Researcher: What surface does this nanobody cover on its target, a RelE/ParE family toxin from a type II toxin-antitoxin system?

The target sequence: MYSLEVERSCEAVIRKRCKKNKVLREALEKKIKQVLVNPHAFKPLRAPLENTWRVHILGSFVLIYDIDEKRKVVRLLKFAHHDEAYD

The starting nanobody: QVQLVESGGGLVQAGGSLRLSCAASGSSKIPLLMGWYRQAPGKQRELVAAITWLGSTNYADSVKGRFTISRDNAKNTVYLQMNSLKPGDTAVYYCNLQLGYDAPEGSYWGQGTQVTVSS

Co-folded model of the target and the binder:
Amino acid sequence: MYSLEVERSCEAVIRKRCKKNKVLREALEKKIKQVLVNPHAFKPLRAPLENTWRVHILGSFVLIYDIDEKRKVVRLLKFAHHDEAYD
Amino acid sequence: QVQLVESGGGLVQAGGSLRLSCAASGSSKIPLLMGWYRQAPGKQRELVAAITWLGSTNYADSVKGRFTISRDNAKNTVYLQMNSLKPGDTAVYYCNLQLGYDAPEGSYWGQGTQVTVSS
């Protein structure tokens, strides 16, 4: 299985959005568990975001990550509303 | 490697309170789950309380309403507030940190701290 690292600005967004939103928190925790079990099962992004993947959370949020195979680490890079995810 | 520093144990009279602390350092990986287990002599180690990195909590039935787990994300520190202590809470308390959902390779343990509750 994979371990988790989170880019600092991504972590701040995740914690802020989940603080008083139990539904989002639970959905995000469930999805992250699925990603850590099999991070290659989700949609890869193409250039210029090659070597990244994305998953949807509750239909309106996107979580973007990459994979470090040598260390068996998934790194969360961005968590955003789908309108803002690709800026 | 990951280092866990536990503190806060000791001897207390029944009905009293203690607060355990466990600070984690030495890893860039997110501790997915941090928590406390306890082991009394001749007993299996059992979960007391756990908290996810996003704040979801889980408690053993025997401590619900008396113990509260909390987490300071800036310090990577977990706390266990233990109120209304009973002699049956006497045990060595171990901090646990999980970096992955498939322990044990992503699981780290503190050295343990003794909690003794006298009647």

Modeller: It covers the target's N-terminal strand and neighbouring helices. The binder's I30, in CDR1, forms a backbone-to-backbone hydrogen bond with target L4. In CDR2, W53 lies against target L4, V6, I14 and I32, while T52 and S56 hydrogen-bond to target E29. In CDR3, Y101 rests on target K33 and L36. All structures and binding outcomes here are computed, with nothing measured.

Researcher: What do the binder substitutions L99W and Y101I do?

Modeller: This design ranks far below the start, which remains the parent, meaning the best design so far. L99 only grazes target S3 and L4, and the variant cannot be placed reliably. Added bulk there or loss of the Y101 ring could be responsible.

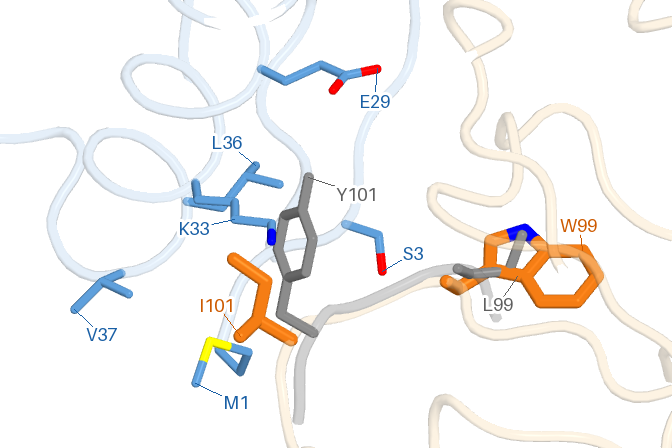
Y101I and L99W near target S3, K33 and L36, with old side chains gray, new ones orange and target residues blue. Only one of the repeated predictions is pictured each time, with dashes for its possible hydrogen bonds; some don't hold up in repeat predictions, and the text doesn't count them.

Researcher: And K29R with S56G?

Modeller: Predicted affinity is essentially unchanged, so the parent stays. Arginine keeps lysine's contact with target S3 and adds V73, while glycine loses serine's hydrogen bonds to target R25 and E29. A new bond from the binder's L54 backbone to E29 may partly compensate.

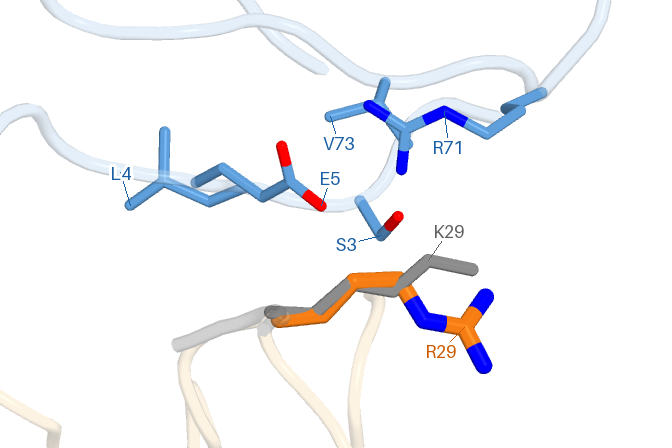
K29R beside target S3, R71 and V73.

Researcher: What about S28D and T52N?

Modeller: They are expected to reduce affinity sharply. S28 and T52 hydrogen-bond to target E5 and E29 respectively, and the variant has no dependable pose. Aspartate may repel E5, and asparagine may fit poorly against E29.

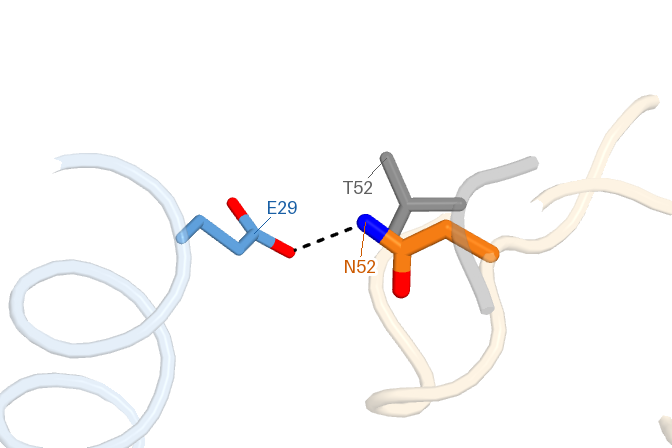
T52N beside target E29.

Researcher: How does K29R fare with L32I?

Modeller: It ranks higher, and this design becomes the parent. R29 again reaches target V73, now also hydrogen-bonding to S3 and the R71 backbone, despite R71's like charge. Isoleucine keeps leucine's contact with target L4 but loses L36. L32I may help, although K29R's different partner in the earlier design prevents a clean comparison.

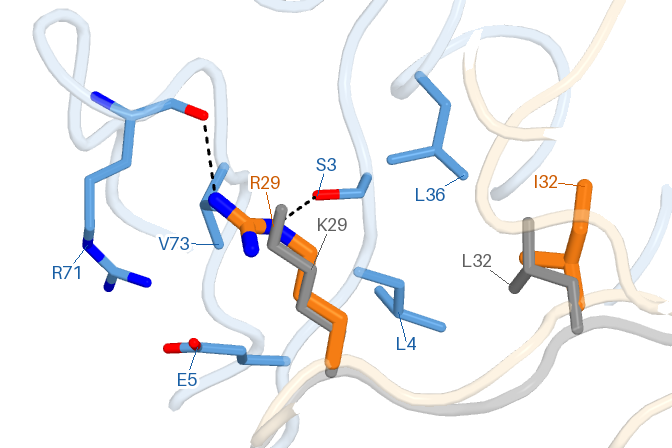
K29R and L32I near target S3, L4, L36 and R71.

Researcher: What follows from I32L, G55A, L99M and G106E?

Modeller: The design ranks far lower. It restores leucine where the parent packs against target L4, and alters positions that only brush target E29 and the target's N-terminal residues. With no reliable pose, the cause is unclear.

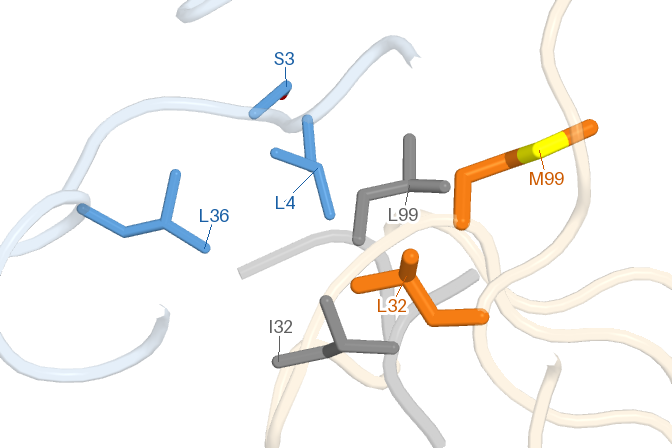
I32L and L99M near target S3, L4 and L36.

Researcher: Then S28T, R29A, A103S and S107T?

Modeller: This design is predicted to bind more tightly and takes over as parent. T28 preserves the bond to target E5, S103 lies against target M1 as alanine does, and binder position 107 makes no lasting contact. A29 gives up arginine's bonds but also removes a positive charge beside target R71. That may relieve repulsion, though the contacts do not clearly explain the gain.

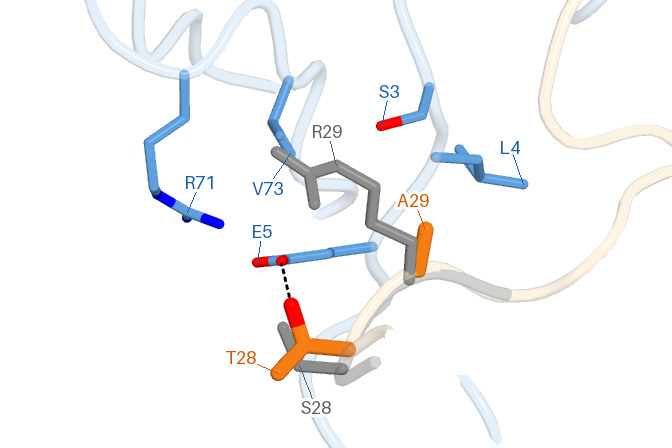
R29A and S28T near target S3, E5 and R71.

Researcher: What about P31N and G106L?

Modeller: They are expected to enhance affinity and are carried forward. Where the CDR3 glycine merely skims target M1, leucine packs against M1 and S3, and binder I30 regains packing with target L4. Binder position 31 has no steady contact either way, so leucine is the likelier contributor, though it is not isolated.

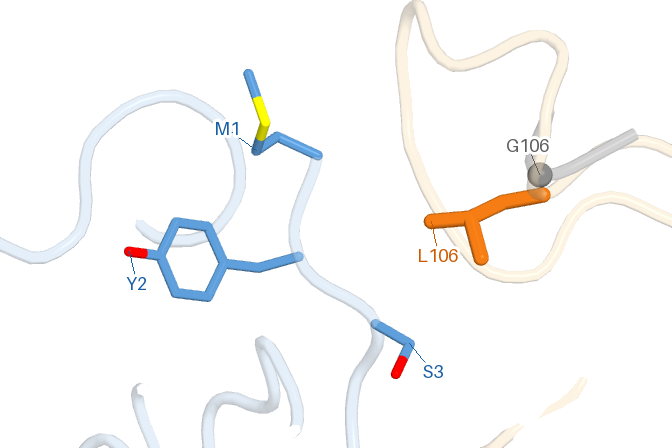
G106L beside target M1, Y2 and S3.

Researcher: And I30V with S103E?

Modeller: The design is predicted to bind more weakly. Valine keeps the backbone bond to target L4 but loses V6, plausibly because it is shorter. E103 touches target M1 without the hydrogen bond that S103 makes to its backbone in the parent.

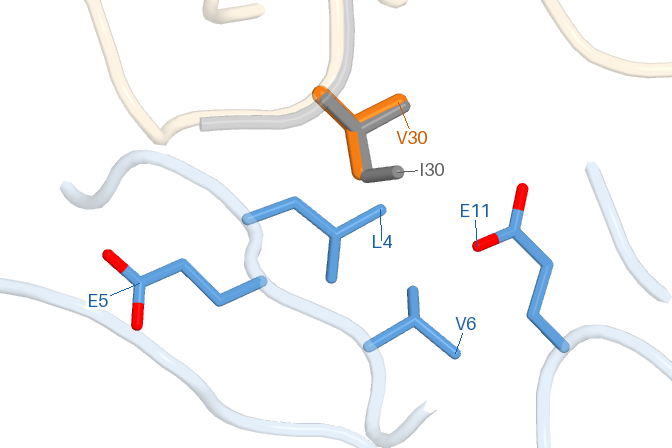
I30V near target L4 and V6.

Researcher: How about I32P and S103V?

Modeller: This ranks far lower. Proline still meets target L4, but valine cannot make serine's bond to target M1. The binder also loses T28's bond to target E5 and L106's packing against target S3. Proline may distort CDR1.

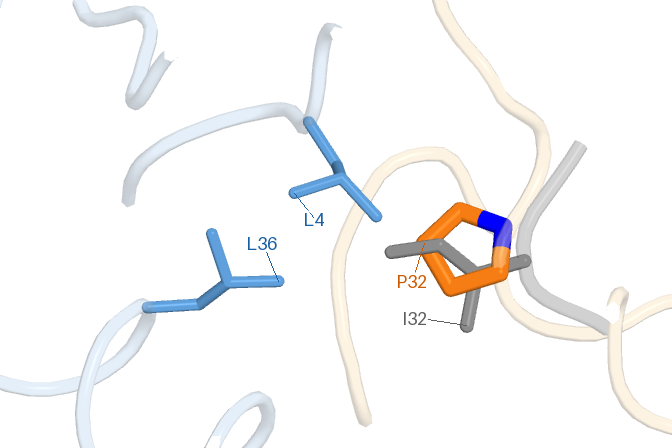
I32P near target L4 and L36.

Researcher: What do A29V and W53Q do?

Modeller: They are expected to reduce affinity greatly, and no convincing pose emerges. A29 hardly meets the target strand, whereas W53 covers target L4, V6 and I14. Polar glutamine is probably a poor replacement on that hydrophobic patch.

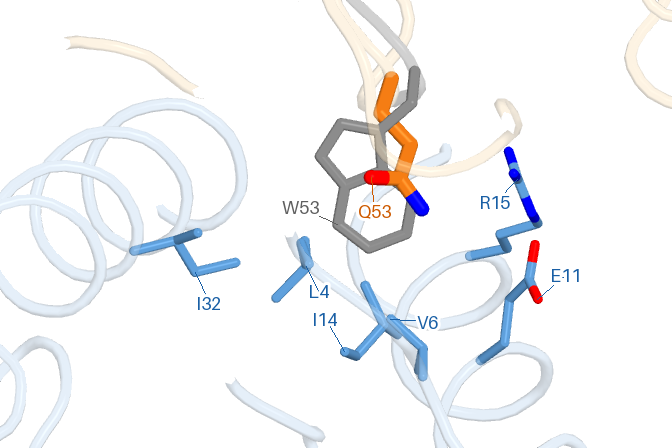
W53Q, laid onto the parent's pose, near target L4, V6 and I14.

Researcher: And I30L, L54F, G55R and G100S?

Modeller: The design ranks far below the parent and has no trustworthy pose. L54 fits among target I14, R25 and E29, where phenylalanine might crowd, and R55 might repel target R25. The other substitutions could also contribute.

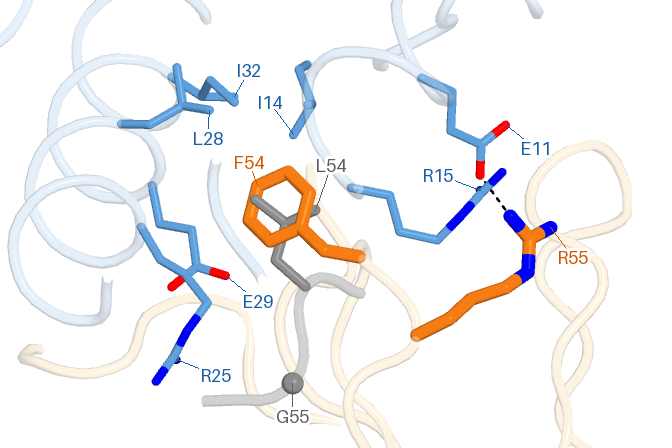
L54F and G55R near target I14, R25 and E29.

Researcher: What about L54A with L106F?

Modeller: Much weaker binding is predicted, with the placement uncertain. Alanine would probably remove most of L54's packing against the target helices, while phenylalanine may not fit where L106 meets target M1 and S3.

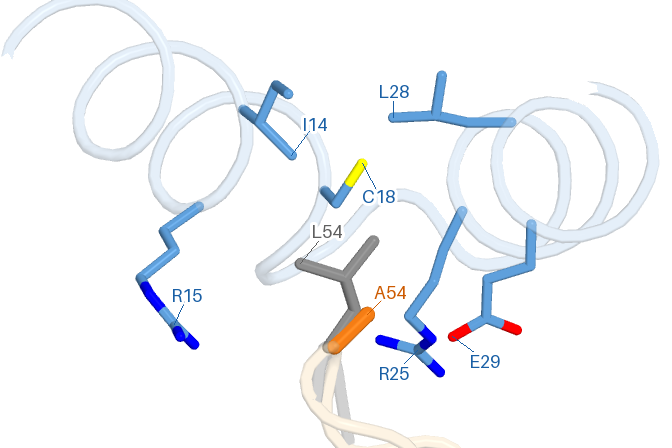
L54A, laid onto the parent's pose, near target I14, R25 and E29.

Researcher: How do T28K, S56H, L99Q and Y101W fare?

Modeller: Together they rank far lower. K28 touches target E5 without threonine's hydrogen bond, and H56 loses serine's bonds to target R25 and E29. Q99 stays peripheral and W101 retains target K33 and L36. Binder W53 trades target I14 for E11 and L76, suggesting a shifted fit.

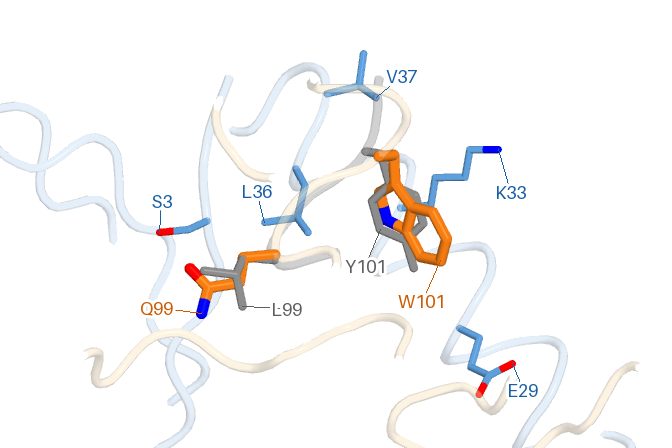
Y101W and L99Q near target S3, K33 and L36.

Researcher: And S56W with L99T?

Modeller: A large drop in affinity is expected, with no reliable pose. L99 makes only glancing contacts, while S56 bonds to target R25 and E29. Since glycine is tolerated there in an earlier design, tryptophan's bulk may matter more than the lost bonds.

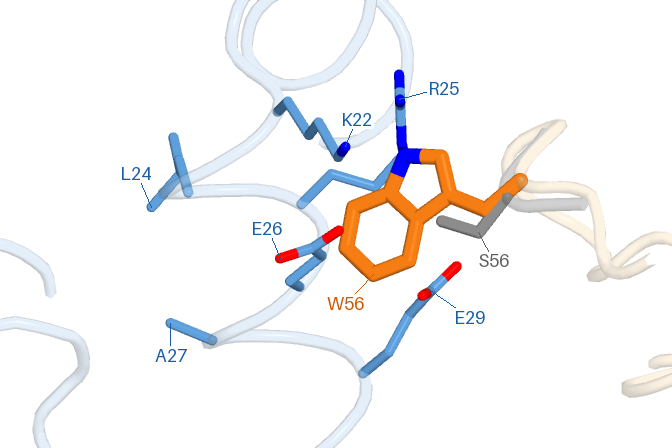
S56W, laid onto the parent's pose, near target R25 and E29.

Researcher: What about A29L and I30T?

Modeller: The design ranks far lower. Leucine gains packing against target S3, E5 and V73, and threonine adds a hydrogen bond to the target L4 backbone but loses V6. As in the I30V design, binder L106 also loses target S3, and these losses may outweigh the additions.

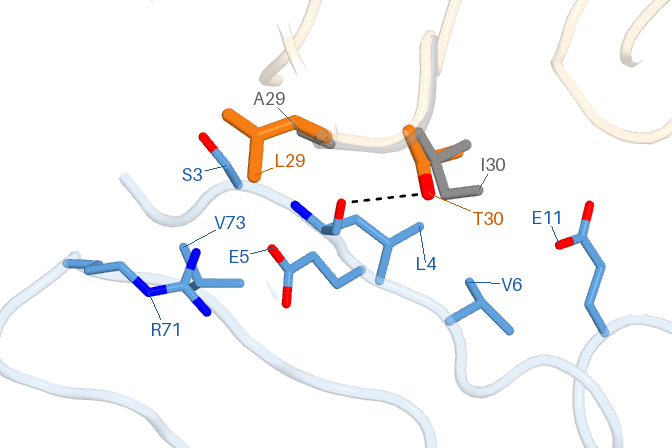
I30T and A29L near target S3, L4, V6 and V73.

Researcher: And Y101T with L106I?

Modeller: It is predicted to bind much more weakly. Threonine still touches target K33 and L36, though with less surface to offer than tyrosine. Isoleucine leaves target M1 and S3 and only grazes Y2, suggesting that side-chain branching matters here.

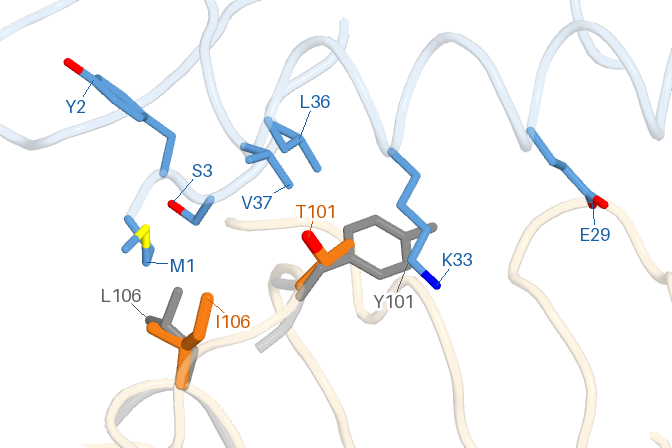
Y101T and L106I near target M1, S3, K33 and L36.

Researcher: What do A29S, L54V, S56A and G100D give?

Modeller: A design that ranks far lower and cannot be placed with confidence. It shortens L54 and removes the S56 hydroxyl, both beside target R25 and E29, and adds charge where the parent skims target Y2. The effects cannot be separated.

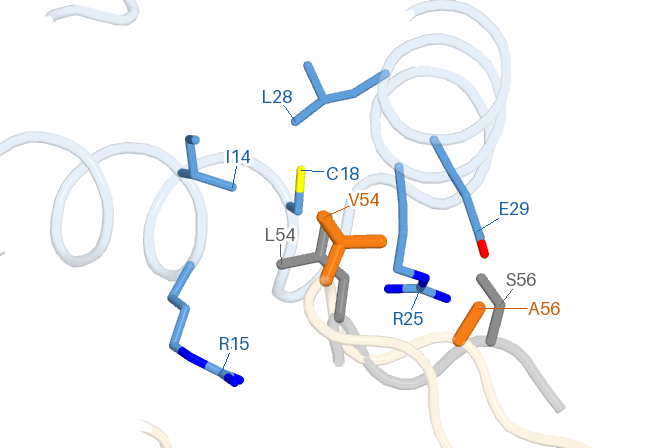
L54V and S56A near target I14, R25 and E29.

Researcher: Which design is best overall?

Modeller: The parent formed by adding P31N and G106L. It ranks far above the start, has a confidently predicted interface, and carries S28T, K29A, P31N, L32I, A103S, G106L and S107T.

Its sequence: QVQLVESGGGLVQAGGSLRLSCAASGSTAINILMGWYRQAPGKQRELVAAITWLGSTNYADSVKGRFTISRDNAKNTVYLQMNSLKPGDTAVYYCNLQLGYDSPELTYWGQGTQVTVSS

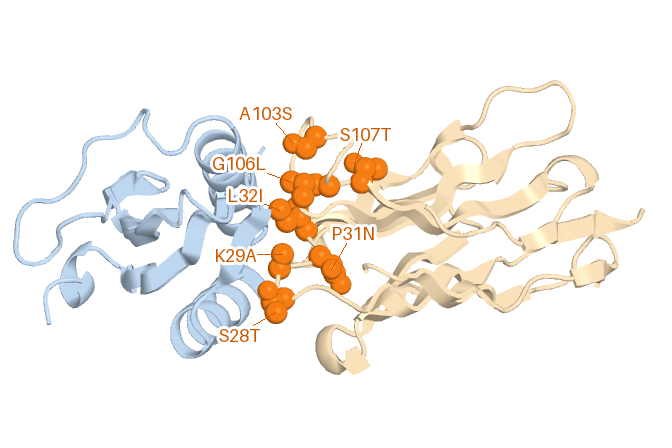
The final complex, with the target pale blue, the binder pale orange and side chains that differ from the start as orange spheres.

Researcher: So what does this target want from a binder?

Modeller: Every design changes at least two residues, so single-position preferences are inferences. Along the target strand, the predictions favor binder I30, pairing with target L4 and reaching V6, with isoleucine at binder position 32 and a small hydroxyl side chain at 28 for target E5. In CDR2 they favor W53 on the hydrophobic patch, L54 against the helices, and small residues such as T52 and S56 beside target E29. In CDR3 they favor Y101 on target K33 and L36, with S103 and L106 at the target's N-terminus. They disfavor charge at binder position 28, shorter or polar side chains at 30 and 53, proline at 32, resizing 54, and bulk at 56.